Scientist: How does a small protein grip a largely greasy patch with charged residues around its rim? That is the problem posed by this HTH arsR-type domain-containing protein from a Hyphomicrobiales bacterium.

The target is: MDQEQAIECFSAMAQETRLAILKLLMRKSPDGIRVSDISGKLDIVPSTLSGHLSVLRRSGLLNSNRNQREIFYSADLETINDLMLFIVEECCDGNLDSCEKTFRLLLSKTEKV

The starting 63-residue minibinder is: SNPKWKKAIMKFLKFAQENPDATFDDLMDKADELMEEVKGESEASKKYLASVLTLMTEYLEIQ

In silico complex, binder last:
Amino acid sequence: MDQEQAIECFSAMAQETRLAILKLLMRKSPDGIRVSDISGKLDIVPSTLSGHLSVLRRSGLLNSNRNQREIFYSADLETINDLMLFIVEECCDGNLDSCEKTFRLLLSKTEKV
Amino acid sequence: SNPKWKKAIMKFLKFAQENPDATFDDLMDKADELMEEVKGESEASKKYLASVLTLMTEYLEIQ
């Protein structure tokens, strides 16, 4: 993940409502959740929700999947993992040895080999 | 590359490493404590750090 993409992700999630949406979708991934259920669980007007979902999807943080007449949204866990590694790498500038243990904490959930 | 940001994030990750039994609430409490590291920063910078720490907590929880 390059810096421009990371900045776009940060901008997308640095809003109270969008962060709440992202948190919900992370817990419902990879299967996802219907837009009407997001609206109900978070008490967000559907027209407002649509705008927030568009911003989050454009950043790459969300995936959408159409199942016949319904659209399901899920968090893009691969993109979120790449964002986590980008953040840790930025924070470990000049201290790669101590960061390797921190990378292990994050990577142990995605790669065990 | 904000030095105060980096310090806060590194402290959070070190806390998580040193406390493998920490609950979701324990991690969120640590995140709130670390927001003091950026108390003098802009509202935008504080929002970004808060969002990052929240995302890290959620990421650690869902695995």

Colleague: The binder presents helices 1 and 3 to the site, with helix 3 lying across target M13, M26, M84 and I87. All structures and binding changes here are computed, and none is confirmed by measurement. Each mutant is built on, and compared with, the working design, the best so far.

Scientist: In binder helix 1, K6 hydrogen-bonds to the target's E90 backbone and rests on C91. In helix 3, L60 just grazes target L106 and K109. Does K6P+L60M do anything to binding at all?

Colleague: Yes, it is predicted to weaken it, and no reliable bound arrangement emerges. Proline can distort a helix and cannot supply lysine's hydrogen bond, but either replacement could be responsible. We keep the starting design.

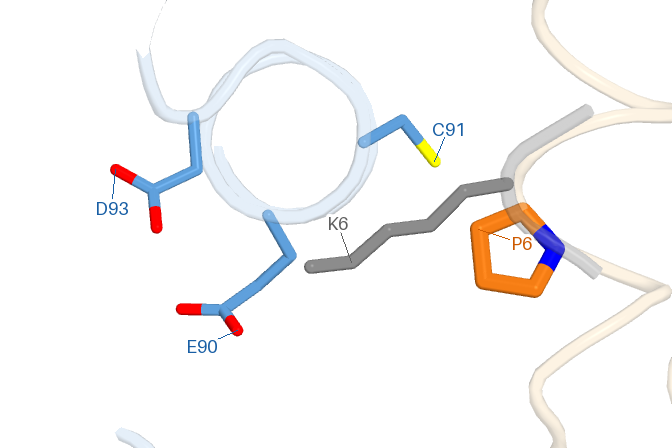
K6P beside target E90, C91 and D93, with the old side chain gray, the new one orange and target residues blue. Here and below, any dashes link polar atoms that lie close in one sampled model; the discussion ignores those that don't recur across predictions.

Scientist: Take K6 alone, with those contacts to target E90 and C91. Does K6V improve complementarity?

Colleague: No, predicted binding worsens, and the binder's placement is again uncertain. Valine, like proline, lacks lysine's reach and charge and suits a helix less well, any of which may matter.

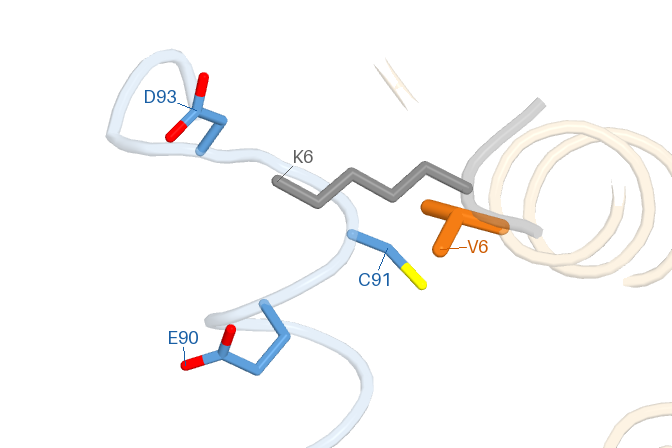
K6V beside target E90, C91 and D93.

Scientist: Binder L13 touches target T102, while E58 lies against target K23 and M26 and forms a salt bridge with R27. Does L13H+E58Y improve recognition?

Colleague: No, predicted recognition is far worse, with no trustworthy complex to inspect. The mutant makes a greasy side chain polar and removes an acid from a basic neighborhood. Both could hurt, and I can't separate them.

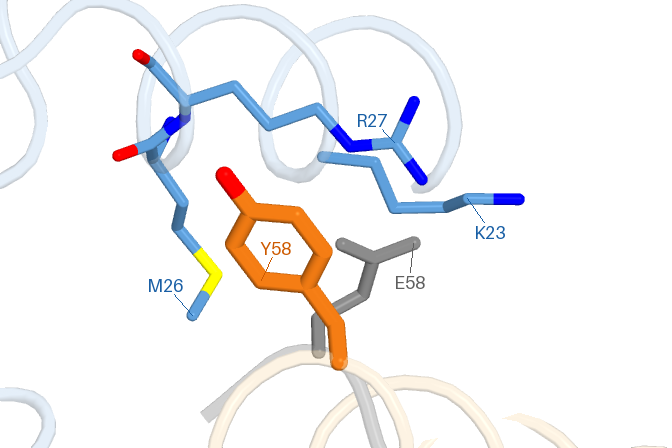
E58Y near target K23, M26 and R27, with the mutant laid onto the earlier design's pose.

Scientist: L55, in binder helix 3, sits among target M13, L22, M26 and M84. Does L55F weaken binding?

Colleague: No, it is predicted to strengthen it. The ring gives up target L22 but keeps the methionines and reaches I80, L83 and I87. It probably fills this hydrophobic pocket more completely, even though helix 1 loses some contact. L55F enters the working design.

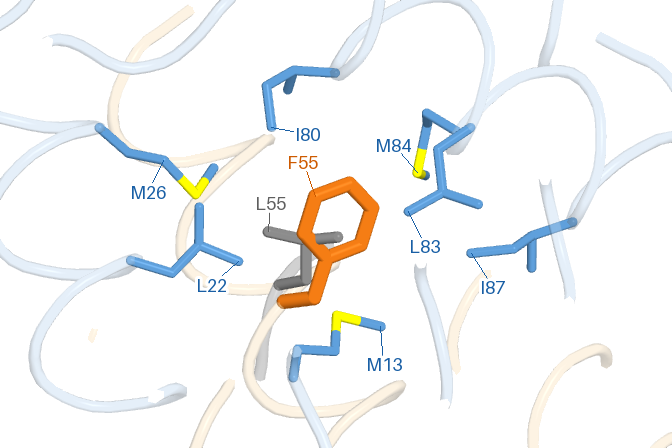
L55F among target M13, L22, M26, I80, L83, M84 and I87.

Scientist: Binder Y48 lies against target F10 and A14, and F55 occupies that pocket. What do you predict for target engagement with Y48M+F55L?

Colleague: Probably weaker engagement. Methionine keeps the tyrosine's partners, whereas leucine regains target L22 but loses I80, L83 and I87. That makes position 55 the likelier cause, though Y48M may contribute.

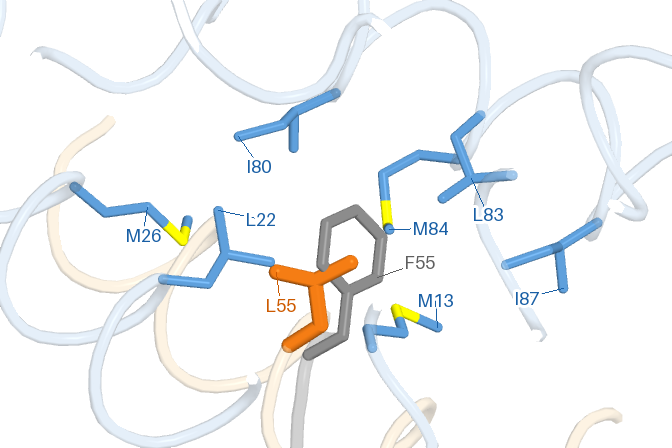
F55L among target M13, L22, M26, I80, L83, M84 and I87.

Scientist: Y59, further along binder helix 3, touches target I80, N81 and M84 and hydrogen-bonds to N81. Does Y59F affect binding at all?

Colleague: Not really, it is predicted to be neutral. Phenylalanine loses the hydrogen bond, keeps the other contacts and adds target F103 and L107. Extra nonpolar contact may offset the missing hydroxyl. The working design keeps tyrosine.

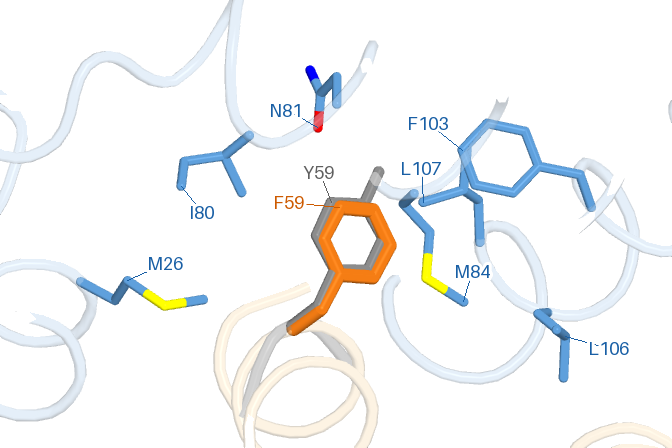
Y59F near target I80, N81, M84, F103 and L107.

Scientist: Binder M10 rests against target C91 and C92, and F55 reaches target I80, L83 and I87. Does M10E+F55L make the surfaces more complementary?

Colleague: No, computed binding is much worse. Glutamate retains only target C91, and leucine again withdraws from that side of the pocket. A charge beside the cysteines may compound the poorer filling, but the pair doesn't reveal each one's share.

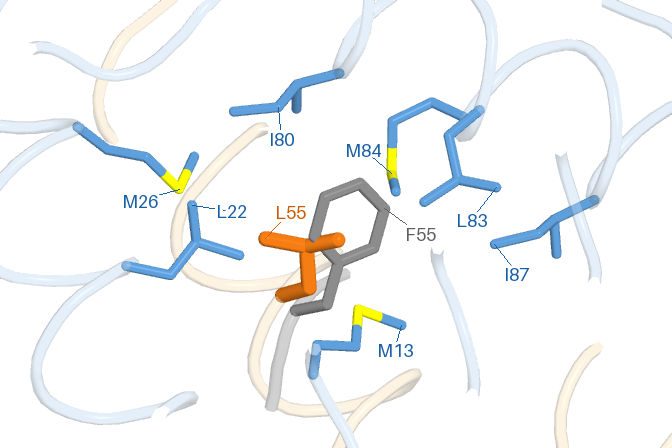
F55L in the pocket lined by target M13, M26, I80, L83, M84 and I87.

Scientist: Binder M56 nestles against target M84 and I87. Does M56Q give better recognition?

Colleague: No, recognition is expected to fall sharply, and the binder finds no dependable position. Glutamine is close to methionine in size, so polarity is the likely problem. Burying an amide costs it hydrogen bonds to water, which these greasy neighbors cannot replace.

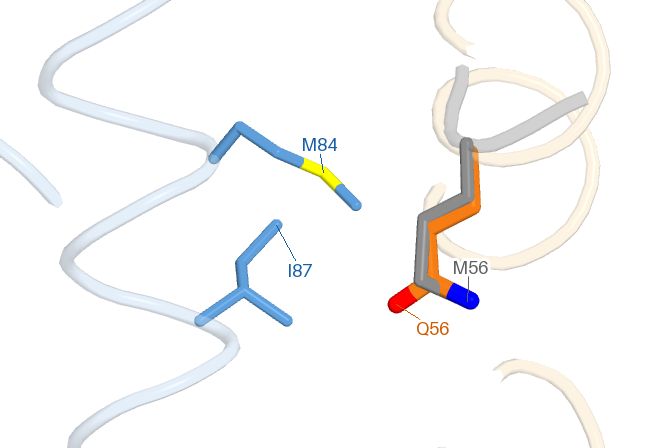
M56Q beside target M84 and I87.

Scientist: In the working design, Q17 of helix 1 hydrogen-bonds to target T102 and touches L105. Does Q17Y weaken binding?

Colleague: No, predicted binding looks unaffected. Tyrosine loses that bond but lies against target K101 and L105, so its broad ring may compensate. Glutamine stays.

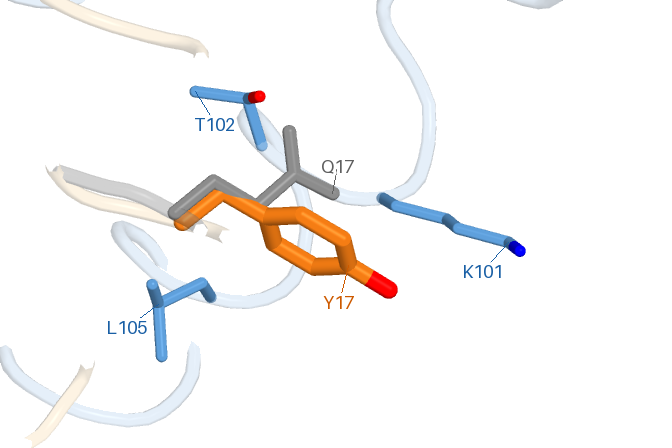
Q17Y near target K101, T102 and L105.

Scientist: Binder I9 contacts target I87 and C91. What should I9V do to engagement?

Colleague: Probably nothing. The smaller valine keeps target C91 and loses I87, which suggests that this particular contact contributes little. We retain isoleucine.

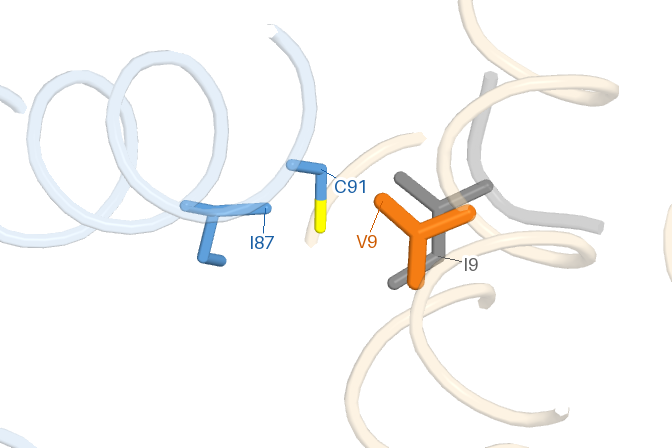
I9V beside target I87 and C91.

Scientist: Return to binder Y48, on target F10 and A14, and Y59, on target I80 and M84 and hydrogen-bonded to N81. Does Y48E+Y59W change binding at all?

Colleague: Yes, it is predicted to strengthen it. Glutamate only brushes target F10 and A14. Tryptophan hydrogen-bonds to N81 and spans M84, L105 and L106. In helix 1, binder L13 now meets target C99, and K14 forms a backbone hydrogen bond with target S98. The larger ring is a plausible cause, but this mutant alone can't assign credit. Both replacements join the working design.

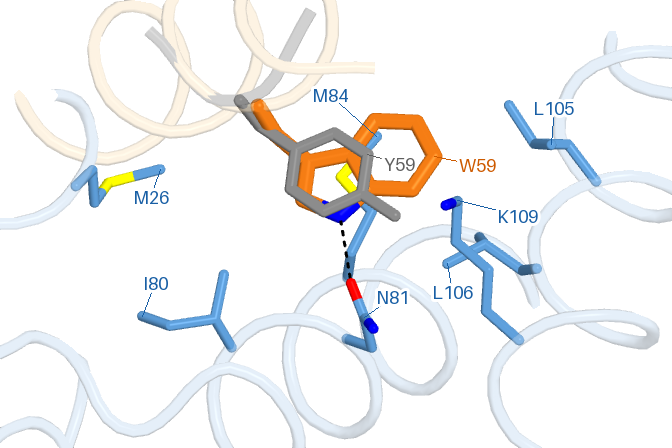
Y59W near target I80, N81, M84, L105 and L106.

Scientist: Binder Q17 now hydrogen-bonds to the target backbone at D97, E100 and K101, and leans on K101. Does Q17M improve the fit?

Colleague: No, modelled binding worsens. Methionine touches target T102 and L105 but cannot make those bonds, and binder L13 and K14 lose their hold on target C99 and S98. Tyrosine was tolerated before this network formed, so glutamine's value probably depends on how helix 1 sits.

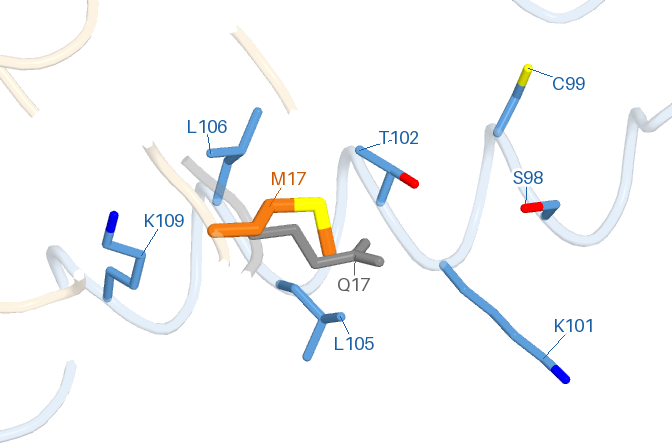
Q17M near target S98, C99, K101, T102 and L105.

Scientist: Binder E58 still touches target K23 and M26 and pairs with R27. Does E58D improve recognition?

Colleague: No, predicted recognition worsens. Aspartate forms a salt bridge with target K23 instead, losing M26 and R27. The charge is unchanged, so glutamate's extra carbon of reach seems to matter, perhaps along with its greater liking for helices.

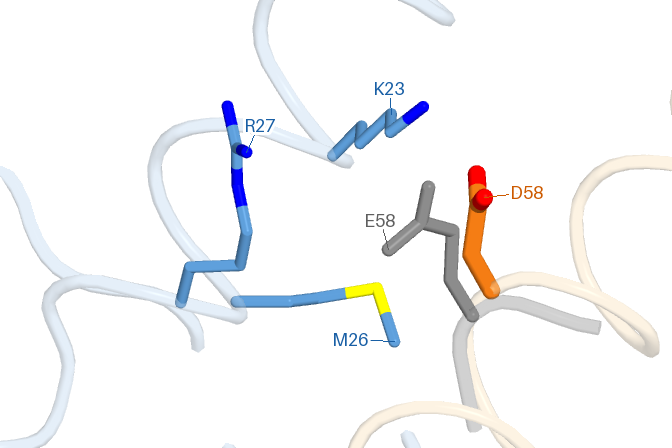
E58D near target K23, M26 and R27.

Scientist: Binder W59 bonds to target N81 and covers M84, L105 and L106. Does W59Y weaken binding?

Colleague: Yes, in the prediction it does. Tyrosine also bonds to target N81 and touches M84, but exchanges L105 and L106 for I80 and F103, and helix 1 loses contacts too. Since binder E48 remains, this isolates a benefit of tryptophan, probably from its larger surface.

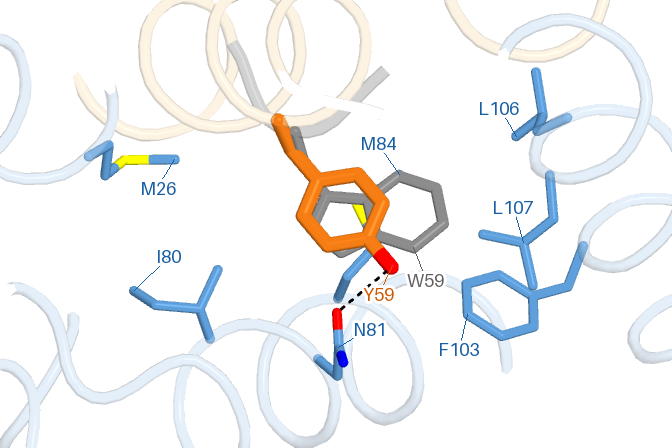
W59Y near target I80, N81, M84, F103 and L106.

Scientist: Binder K14 rests on target S98, joined backbone to backbone, while I62, near the end of helix 3, touches target M26 and R27. How should K14Q+I62Y affect engagement?

Colleague: Engagement is probably weaker. Glutamine still touches target S98 but the backbone bond disappears, and tyrosine keeps R27 while losing M26. Either loss could account for it.

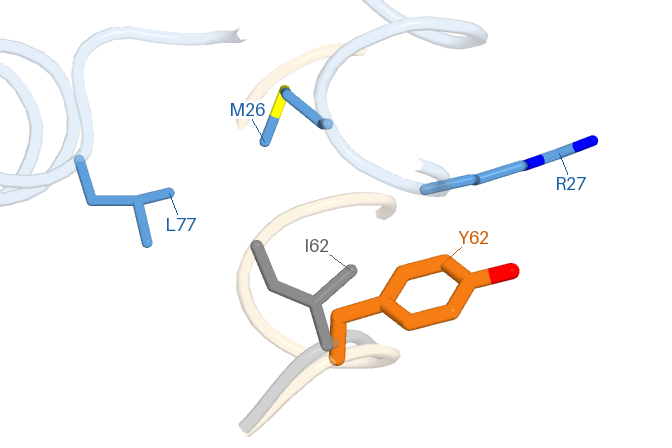
I62Y near target M26, R27 and L77.

Scientist: Starting again from binder I62 against target M26 and R27, does I62Q do anything to binding?

Colleague: Not really, the prediction is about the same. Glutamine leaves target R27 but stays against M26 and hydrogen-bonds to its backbone. This edge position seems to accept a polar group that finds a partner. Isoleucine remains.

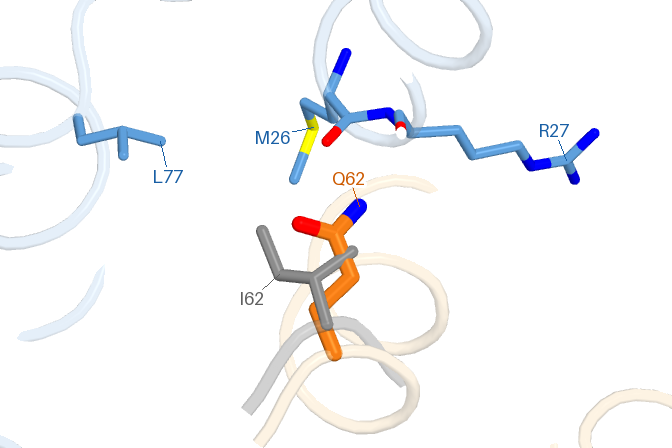
I62Q near target M26, R27 and L77.

Scientist: Binder F55 still contacts target M13, M26, I80, L83, M84 and I87. Does F55L on its own improve complementarity?

Colleague: No, predicted binding drops steeply. Leucine again trades target I80, L83 and I87 for L22, and the helix 1 contacts with target S98 and binder L13's touch on C99 disappear. With no accompanying replacement, this supports the idea that the pocket needs the ring's bulk.

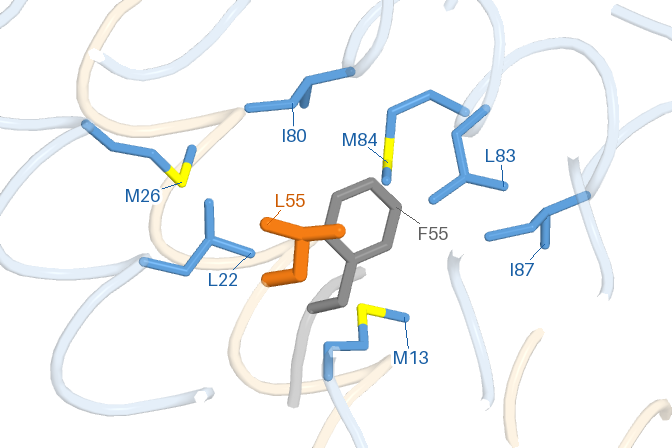
F55L surrounded by target M13, L22, M26, I80, L83, M84 and I87.

Scientist: And binder E58, alongside target K23 and M26 and bridged to R27: does E58P help recognition?

Colleague: No, computed recognition is far worse, and the complex cannot be placed with confidence. Proline removes the charge and lacks the backbone NH a helix relies on, so it may also disturb helix 3 and its neighboring contacts.

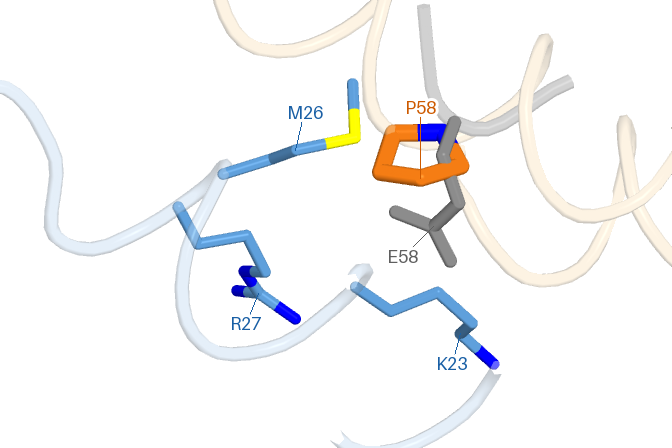
E58P near target K23, M26 and R27.

Scientist: N2, in the binder's N-terminal loop, has no lasting contact with the target. Does N2A weaken binding?

Colleague: No, it is predicted to strengthen it greatly. Alanine makes no lasting contact either, and the only addition is binder K47 touching target A14. The contacts don't explain so large a change. An effect on the start of helix 1 is possible, but that is speculation. N2A enters the working design.

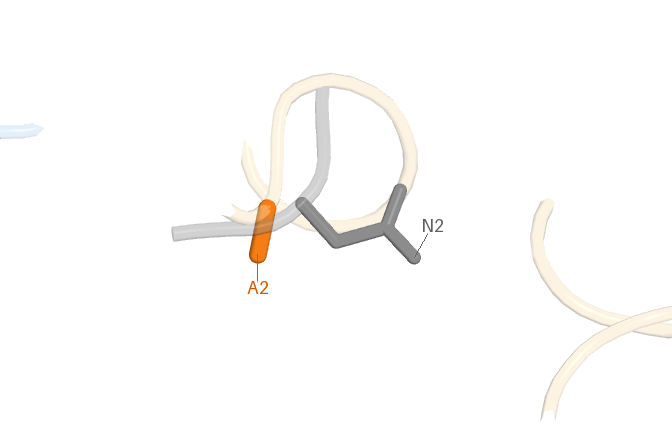
N2A, with no target residue close enough to be drawn.

Scientist: Which design comes out best overall?

Colleague: The one carrying N2A+Y48E+L55F+Y59W. It is predicted to bind far better than the start, with a confidently modelled interface.

Its sequence is: SAPKWKKAIMKFLKFAQENPDATFDDLMDKADELMEEVKGESEASKKELASVLTFMTEWLEIQ

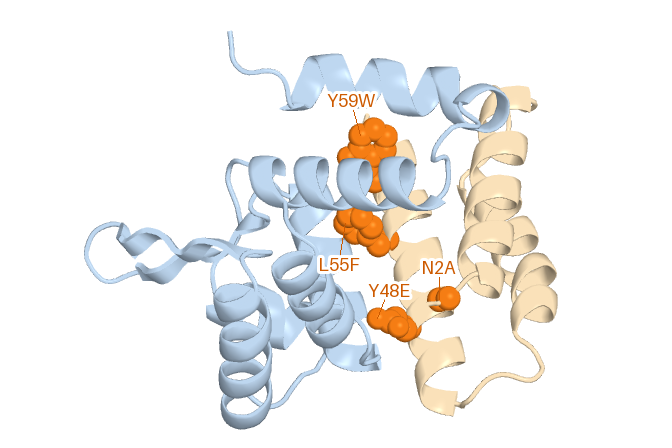
The whole final complex, with the target pale blue, the binder pale orange and side chains that differ from the start as orange spheres.

Scientist: So what does this target want from a binder?

Colleague: The predictions favor a hydrophobic center on binder helix 3. Position 55 wants phenylalanine's bulk among target M13, M26, I80, L83, M84 and I87. Position 56 does better with methionine than a polar amide against target M84 and I87. At 59, tryptophan does best, combining a hydrogen bond to target N81 with cover for L105 and L106.

Around that center, they favor polar side chains with reach: glutamate at binder 58 for target R27, lysine at 6 for target E90 and, in the final arrangement, glutamine at 17 for the target backbone around D97 to K101. Alanine at binder 2 is favored for unclear reasons, while positions 9 and 62 tolerate some change.

They argue against shrinking binder 55 or 59, making 56 polar, shortening 6 or 58, and placing proline in the contacting helices.